# Steps at a Mixed Surface: A Designed Minibinder Meets a Transferase

The chemical problem here was a site of mixed character. Our target was phosphoribosyl-dephospho-CoA transferase from Burkholderia, possibly just one domain of it. Its binding surface set greasy and aromatic side chains beside acids, bases and exposed strand backbone, so a binder had to bury oil in some places and answer charge in others. Every structure and every effect on binding in this talk was computed by a prediction model, not measured.

Target sequence: MLATAPDAWHVPLRELDALGARCGVQGRVFGSLAWQALTGEPYLSASSDLDLVFPLPAAASLAALLDGLAAIDARAPMCIDGELLRDDGAGVNWRELHARQPEVAVKTATTVELMPADAFIGGSR

Starting binder, 70 residues: RTLAEAVAAMTPDQRRAYRAYMRQYEASGGNFISLALNYDPDALSDEQRALLRDNHEAVDRVFRRYVLGR

A model of the two together, with the target as the first chain:
Amino acid sequence: MLATAPDAWHVPLRELDALGARCGVQGRVFGSLAWQALTGEPYLSASSDLDLVFPLPAAASLAALLDGLAAIDARAPMCIDGELLRDDGAGVNWRELHARQPEVAVKTATTVELMPADAFIGGSR
Amino acid sequence: RTLAEAVAAMTPDQRRAYRAYMRQYEASGGNFISLALNYDPDALSDEQRALLRDNHEAVDRVFRRYVLGR
């Protein structure tokens, strides 16, 4: 089996895949790892982040997803740059939700707005 | 601006690269984690890899902005 991910990334990637499955969501990688995975050519650098998005999971699974991301990130050789996305495309960086900040930066295709974390979580459109 | 409009604004080479990228993205169910661990060197032709390489920034920008909503 050929792998295009760096050897040190294999465990974190498998853990992320399993974490998403346990939480009922599938993580979607983009950016440099996605391009390297697709082409077999070098797109990652030593300083590359792992860029991914998760659909915002069911409320009962949110804490498990965030705690799992934090645990994997703490052991990983790269920074996990993950966002949680609502069905309407609004997203928040996982670290802001994990840190339990009272307001989070909610990003859409056209805007970035601060709103209460509970409003983001409960405000699906 | 919609995804369709963004794709229409691409050059012919950029559109071909975008379609190759999206075909693989959709075939994987958006799961490039699995692909990164189980690479298939025959999934793309040498021409397709060159198109993707030469048009990387344009394709990635459209994908992030209009497909992921970033």
């Amino acid at each position: 089996m050929l792998a295009t991910a760096p050897d040190a990334w294999h465990v974190p990637l498998r853990e992320l895949d399993a974490l998403g499955a346990r939480c009922g969501v599938q993580g979607r990688v983009f950016g440099s790892l996605a391009w390297q995975a697709l082409t077999g050519e070098p797109y990652l650098s030593a300083s590359s982040d792992l860029d991914l998005v998760f659909p915002l999971p069911a409320a009962a699974s949110l804490a498990a997803l965030l705690d799992g991301l934090a645990a994997i990130d703490a052991r990983a050789p790269m920074c996990i740059d993950g966002e949680l996305l609502r069905d309407d495309g609004a997203g928040v960086n996982w670290r802001e939700l994990h840190a339990r900040q009272p307001e989070v930066a909610v990003k859409t295709a056209t805007t970035v707005e601060l709103m209460p974390a509970d409003a983001f979580i409960g405000g699906s459109r | 601006r919609t995804l369709a409009e963004a794709v229409a604004a691409m050059t012919p080479d950029q559109r071909r690269a975008y379609r190759a990228y999206m075909r693989q993205y959709e075939a994987s169910g958006g799961n490039f984690i699995s692909l990164a661990l189980n690479y298939d060197p025959d999934a793309l032709s040498d021409e397709q890899r060159a198109l993707l390489r030469d048009n990387h920034e344009a394709v990635d920008r459209v994908f992030r902005r209009y497909v992921l909503g970033r």

In the starting model, the binder's third helix lay along target residues W35 and F30. Its R53 and R64 formed salt bridges with the target's E41 and D51, and a long loop, roughly positions 28 to 48, covered much of the rest. Each step below changed the current lead, meaning the best design up to that moment.

1. The first step made two mutations in the starting design: N to G at position 38 and L to S at position 52. Binder N38 sat in the long loop against the target's M1. Binder L52, on helix 3, nestled among the target's W35, L38 and T39. The pair was predicted to bind much worse, and the lead stayed as it was. The model could not place either new side chain reliably. Serine is small and polar, so it probably could not replace leucine's greasy contact, though the change at 38 may have shared the blame.

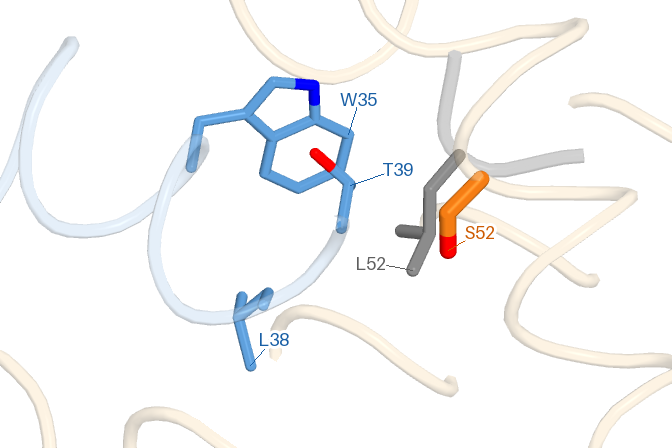
Close-up of L to S at position 52, with the old side chain in gray, the new one in orange and target residues W35, L38 and T39 in blue. Here and below, any dashes link polar atoms that lie close in one sampled model; some don't hold up in repeat predictions, and the text doesn't count them.

2. Next came N to F at position 31 with Y to F at position 66. Binder N31, in the loop, rested against the target's Q26, while Y66, on helix 3, had no lasting contact with the target. Computed binding went down sharply, so neither mutation was kept. No reliable placement emerged for either phenylalanine, and the contacts did not say which mutation was responsible.

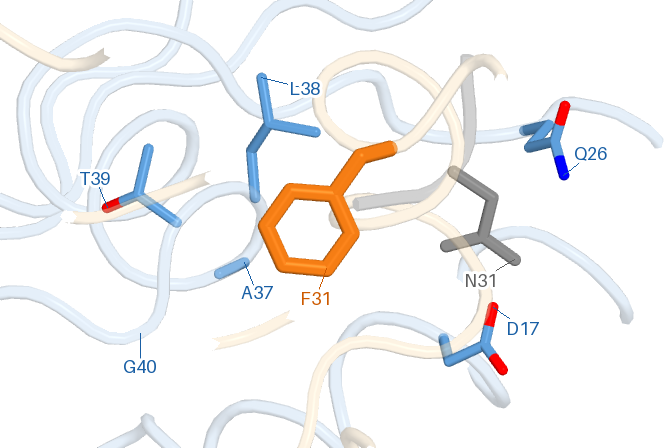
Close-up of N to F at position 31, the variant laid onto the earlier design's pose, with target residues D17, Q26, A37, L38, T39 and G40.

3. The third step returned to two earlier positions, with N to Q at 38 and L to R at 52. The starting contacts were the same: N38 on the target's M1, and L52 among W35, L38 and T39. This design scored far below the current lead, which stood unchanged. Again neither new side chain could be placed with confidence. Arginine brings charge and length to a spot where leucine had offered compact grease, a likely handicap, but the two mutations were not separated.

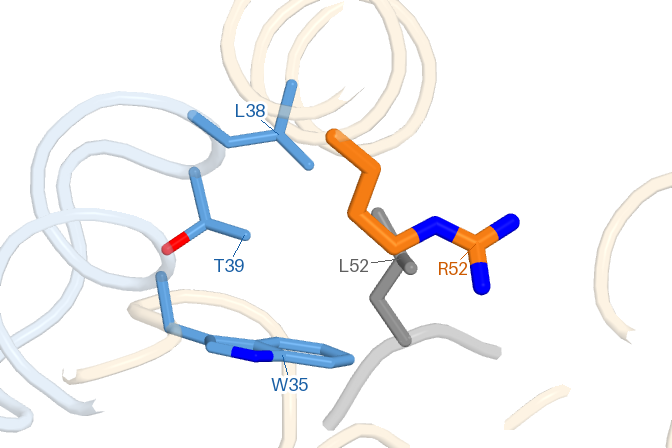
Close-up of L to R at position 52, the variant laid onto the earlier design's pose, with target residues W35, L38 and T39.

4. Then a single mutation, P to Y at position 41. This loop proline had pressed against the target's L2. The change was predicted to weaken binding, and proline was retained. The tyrosine lost L2 and made only loose contact with the target's T39 and G40. Its larger ring probably did not fit where the small proline had.

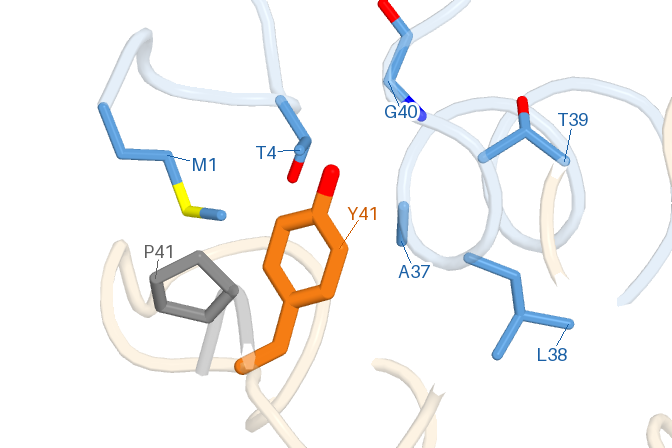
Close-up of P to Y at position 41, the old binder laid onto the new pose, with target residues M1, T4, A37, L38, T39 and G40.

5. Step five was Y to Q at position 25. This tyrosine, on helix 2, had only brushed the target's R28. The mutation was predicted to diminish binding, so the starting design still led. Yet the glutamine hydrogen-bonded to R28 and lay against it, while binder Y39 gained contact with the target's A37, and binder R53 with E41. On contacts alone this looked like an improvement, so they do not explain the loss.

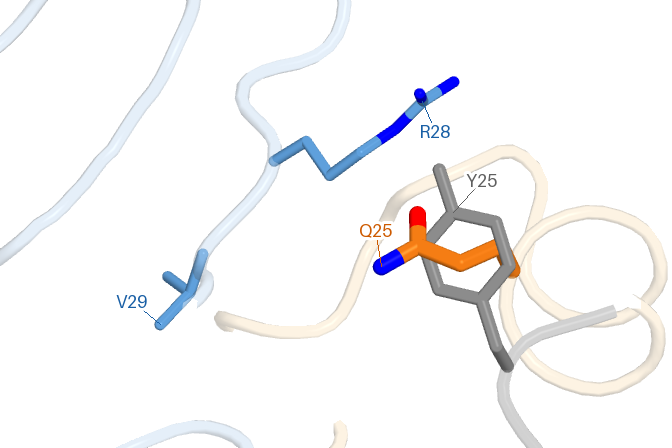
Close-up of Y to Q at position 25, with target residues R28 and V29.

6. Position 25 came up again, now Y to F, together with L to N at position 37. Y25 had its slight contact with the target's R28, and loop residue L37 sat against the target's H10 and R14. Together the two were predicted to bind far worse, and both were dropped. F25 did settle against R28, and binder F32 and Y39 picked up contacts with the target's L38, and with M1 and A37. N37, however, kept only glancing contacts, spread from L2 to R14. Trading a greasy side chain for a polar one there may have hurt, but the pair leaves that open.

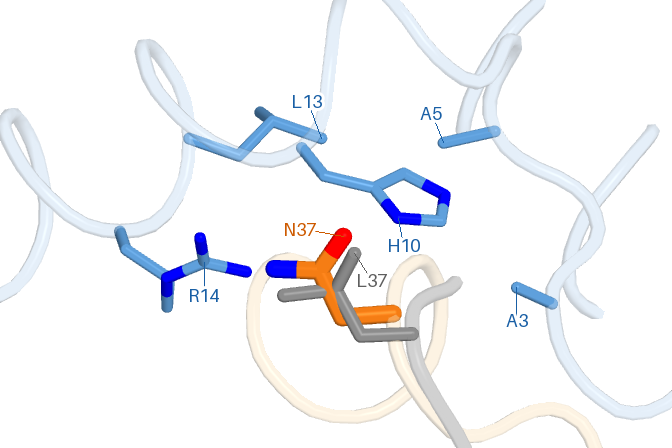
Close-up of L to N at position 37, with target residues A3, A5, H10, L13 and R14.

7. Now N to F at position 31 was made alone, still in the starting design. The asparagine being replaced rested on the target's Q26. This time the mutation was predicted to boost binding, and the design carrying F31 became the current lead. F31 lay against the target's V29 and A34, and its backbone paired with that of V29. Binder F32 also reached Q26 and R28, and I33 reached L16. A greasy aromatic ring probably suits V29 and A34 better than a polar amide does. Compared with step two, the computed penalty appeared only when Y66 was changed as well, though the contacts do not show why.

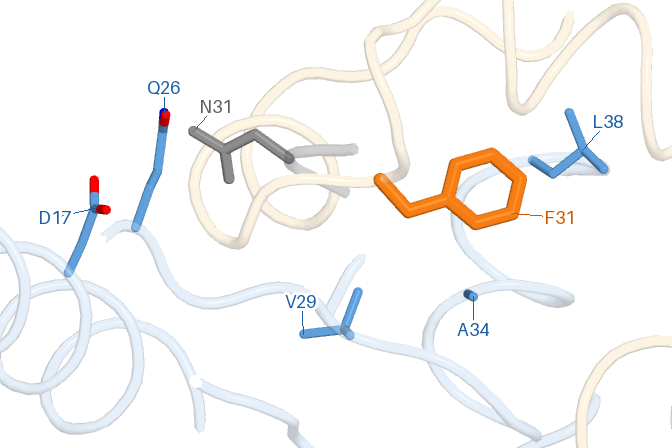
Close-up of N to F at position 31, with target residues D17, Q26, V29, A34 and L38.

8. With F31 in place, the next mutation was I to A at position 33. This loop isoleucine touched the target's L13, L16, D17, G27 and L52, and its backbone hydrogen-bonded with that of G27. Computed binding barely moved, so the lead was not replaced. Alanine kept only a faint contact with D17, and the backbone pairing of F31 with V29 disappeared. In exchange, binder Y25 made a backbone hydrogen bond to the target's R28, and F63 came to rest on F30. Those gains may have offset the lost greasy contact.

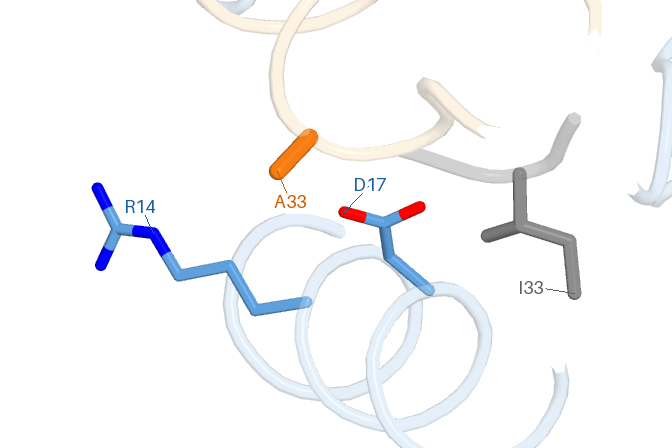
Close-up of I to A at position 33, the old binder laid onto the new pose, with target residues R14 and D17.

9. On helix 3, H to R at position 56 came next. The histidine lay against two aromatic target residues, W35 and Y43. The arginine variant scored below the current lead, and histidine stayed. R56 still touched W35 and Y43, so the direct contacts do not account for the drop. Around it, though, binder I33 lost its backbone bond with the target's G27, L44 left T39, and R49 left E41. The larger, charged side chain may have disturbed its surroundings.

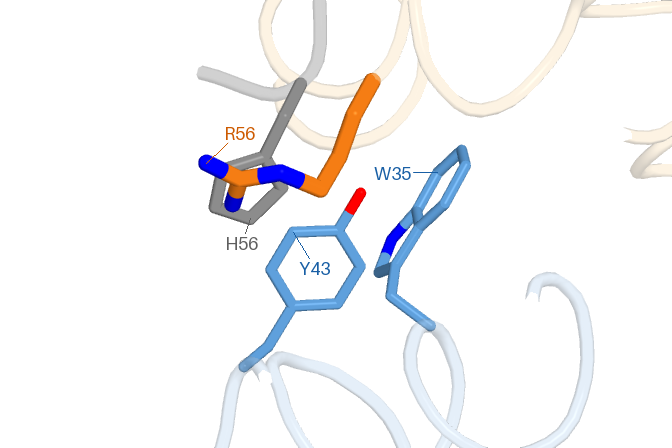
Close-up of H to R at position 56, with target residues W35 and Y43.

10. Position 52 was then tested by itself, as L to Y. In the current lead, L52 lay against the target's W35. Could an aromatic ring do the same work? Computed binding fell steeply, and the leucine remained. The tyrosine had no dependable placement. It is bulkier than leucine and carries a polar hydroxyl, and either feature could have counted against it.

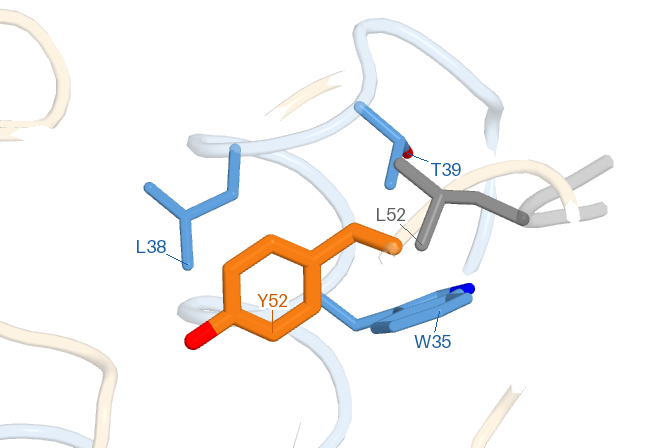
Close-up of L to Y at position 52, with target residues W35, L38 and T39.

11. The following step paired L to F at position 35 with L to I at position 52. Loop residue L35 had a light contact with the target's A37, and L52 still leaned on W35. The pair was predicted to weaken binding greatly, so neither was carried forward. F35 rested on A37 and L38, and I52 held on to W35. Losses came elsewhere, as binder L44 left the target's T39 and R49 left E41. Isoleucine is as greasy as leucine but branched differently, so shape may matter at 52, but F35 could equally be at fault.

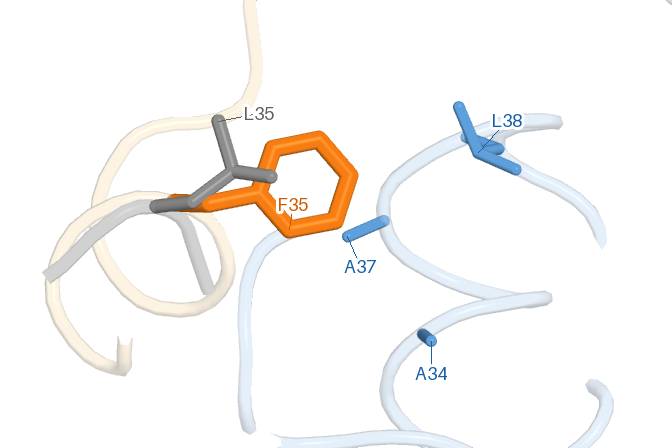
Close-up of L to F at position 35, with target residues A34, A37 and L38.

12. Two mutations followed: Y to W at position 25 and R to E at position 49. Y25 had its slight contact with the target's R28, while R49, on helix 3, lay against T39 and E41. This combination scored far below the current lead, which was kept. Neither new side chain was placed reliably. Glutamate at 49 would bring a negative charge towards the target's negative E41, a plausible source of trouble, but tryptophan was changed in the same step.

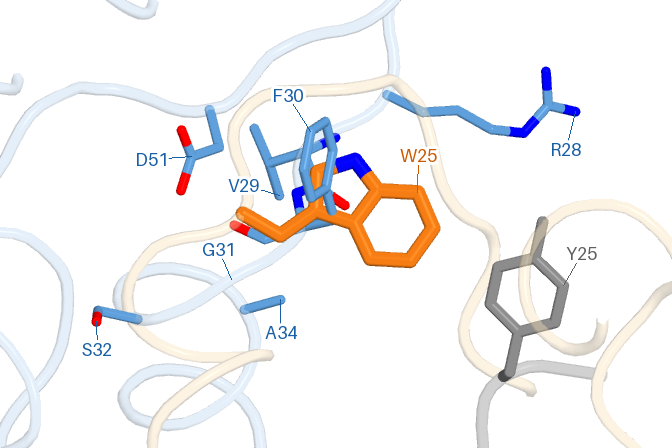
Close-up of Y to W at position 25, the variant laid onto the earlier design's pose, with target residues R28, V29, F30, G31, S32, A34 and D51.

13. Another pair: A to E at position 36 and G to R at position 69. Loop residue A36 touched the target's L33. G69, near the end of helix 3, shared a backbone hydrogen bond with A109. Together they were predicted to strengthen binding, and the design with both became the current lead. E36 held no lasting contact with the target. R69 formed a salt bridge with the target's E83, and its side chain hydrogen-bonded to the backbone of G89 and K107. Binder Y25 also hydrogen-bonded to R28, Y66 touched A109, and L68 touched V53. The new opposite-charge pairing makes R69 the likelier contributor, though no variant separated the two.

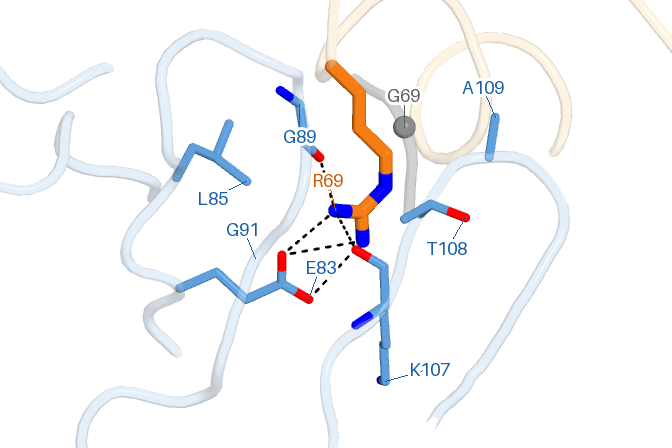
Close-up of G to R at position 69, with target residues E83, L85, G89, G91, K107, T108 and A109.

14. Next, Y to F at position 21 and A to D at position 43. Y21, on helix 2, lay against the target's W35 and L38, while A43, in the loop, had no stable contact. The result was level with the current lead, so the lead was left alone. F21 kept both W35 and L38, and D43 was as idle as the alanine. Binder Y39 gained a side-chain hydrogen bond to the backbone of T39, with no visible benefit. The aromatic ring at 21, rather than its hydroxyl, probably does most of the work.

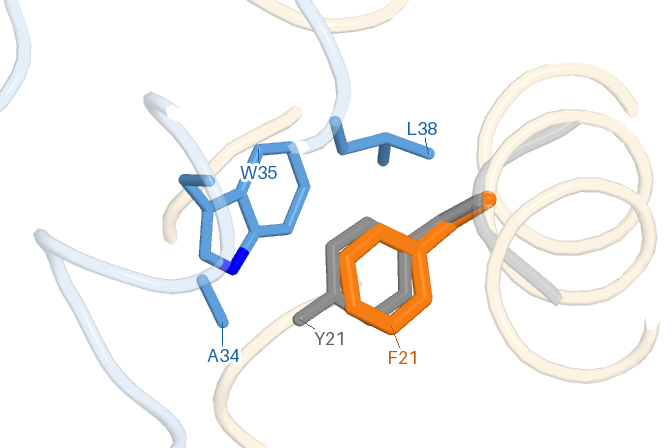
Close-up of Y to F at position 21, with target residues A34, W35 and L38.

15. The next step combined S to K at position 34 with R to M at position 65. S34, in the loop, only grazed the target's D17, and R65, on helix 3, rested on A109. Again there was no real change in computed binding, and neither mutation was adopted. K34 formed no stable contact, not even with the oppositely charged D17, and M65 touched A109 only lightly. Both positions had little at stake, which may be why so little changed.

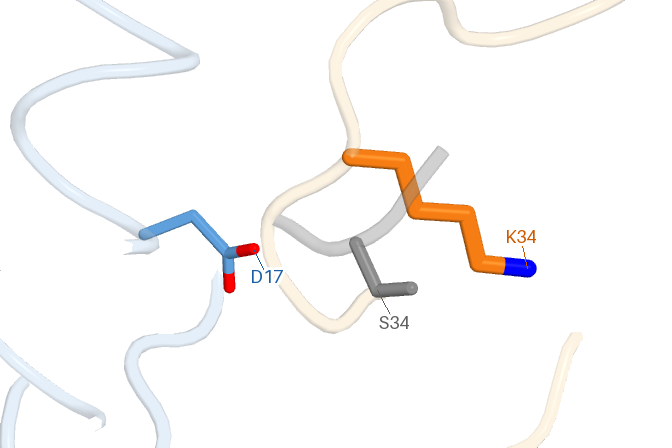
Close-up of S to K at position 34, with target residue D17.

16. Finally, H to R at position 56 was tried again, now beside F31, E36 and R69. The histidine still lay against the target's W35 and Y43. Once more the mutation was predicted to bind worse, and the lead held. R56 kept both aromatic neighbours and even hydrogen-bonded to S32, but binder R49 again lost its contact with E41. That repeated loss may be part of the cost.

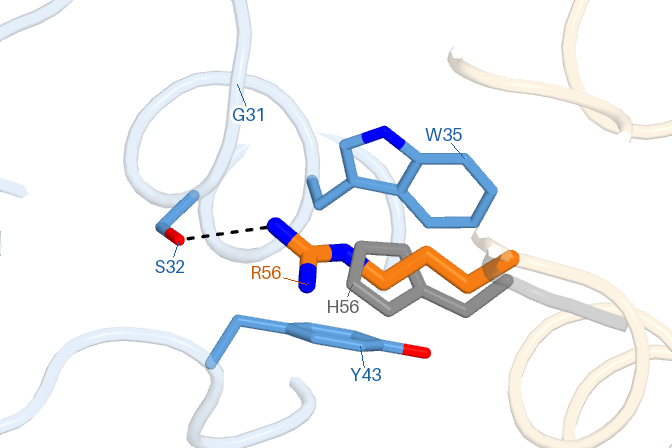
Close-up of H to R at position 56, with target residues G31, S32, W35 and Y43.

The best design overall was therefore the one from step thirteen, which differs from the start by F31, E36 and R69. It was predicted to bind far better than the starting design, with a confidently modelled interface.

Final binder sequence: RTLAEAVAAMTPDQRRAYRAYMRQYEASGGFFISLELNYDPDALSDEQRALLRDNHEAVDRVFRRYVLRR

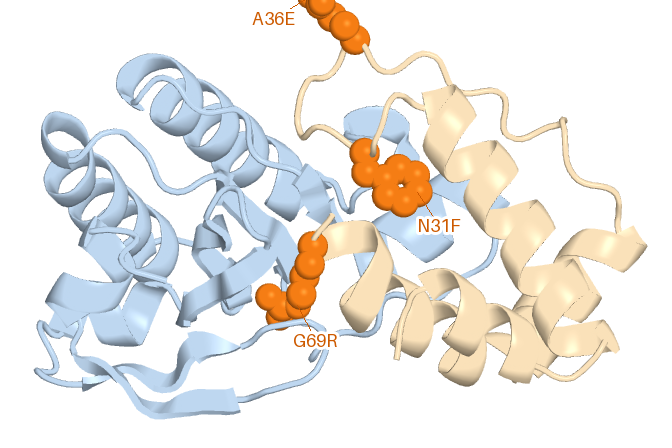
The whole final complex, with the target in pale blue, the binder in pale orange and the side chains that differ from the start as orange spheres.

What does this target want from a binder? The predictions favor a greasy, well-fitted core facing W35. Leucine at 52 is the clearest case: tyrosine alone was costly, and serine, arginine and isoleucine all failed to help, though each came with a second mutation. An aromatic ring at 21 suits W35 and L38, with or without its hydroxyl. Histidine at 56 is preferred to arginine, which lost out in two backgrounds. In the final model V59 and F63 add greasy contacts with W35 and F30, but neither was varied.

In the loop, the predictions favor phenylalanine at 31, against V29 and A34, and a small proline at 41. Position 33 tolerated alanine. A greasy residue at 37 looks sensible, though asparagine was tried there only alongside another change. Tyrosine is the safest choice at 25: glutamine alone was worse despite better-looking contacts, and phenylalanine and tryptophan appeared only in losing pairs. Keeping tyrosine at 66 also looks prudent.

At the charged edges, opposite charges are the pattern to follow. Arginine at 69 meets E83, R53 meets E41, and R64 meets D51. The first arrived together with E36, and the other two were never tested by mutation. It seems wise to avoid an acid at 49, near E41, and polar or bulky replacements at 52. One caution remains: a new contact did not guarantee better computed binding, so a mutation should be judged by the whole interface.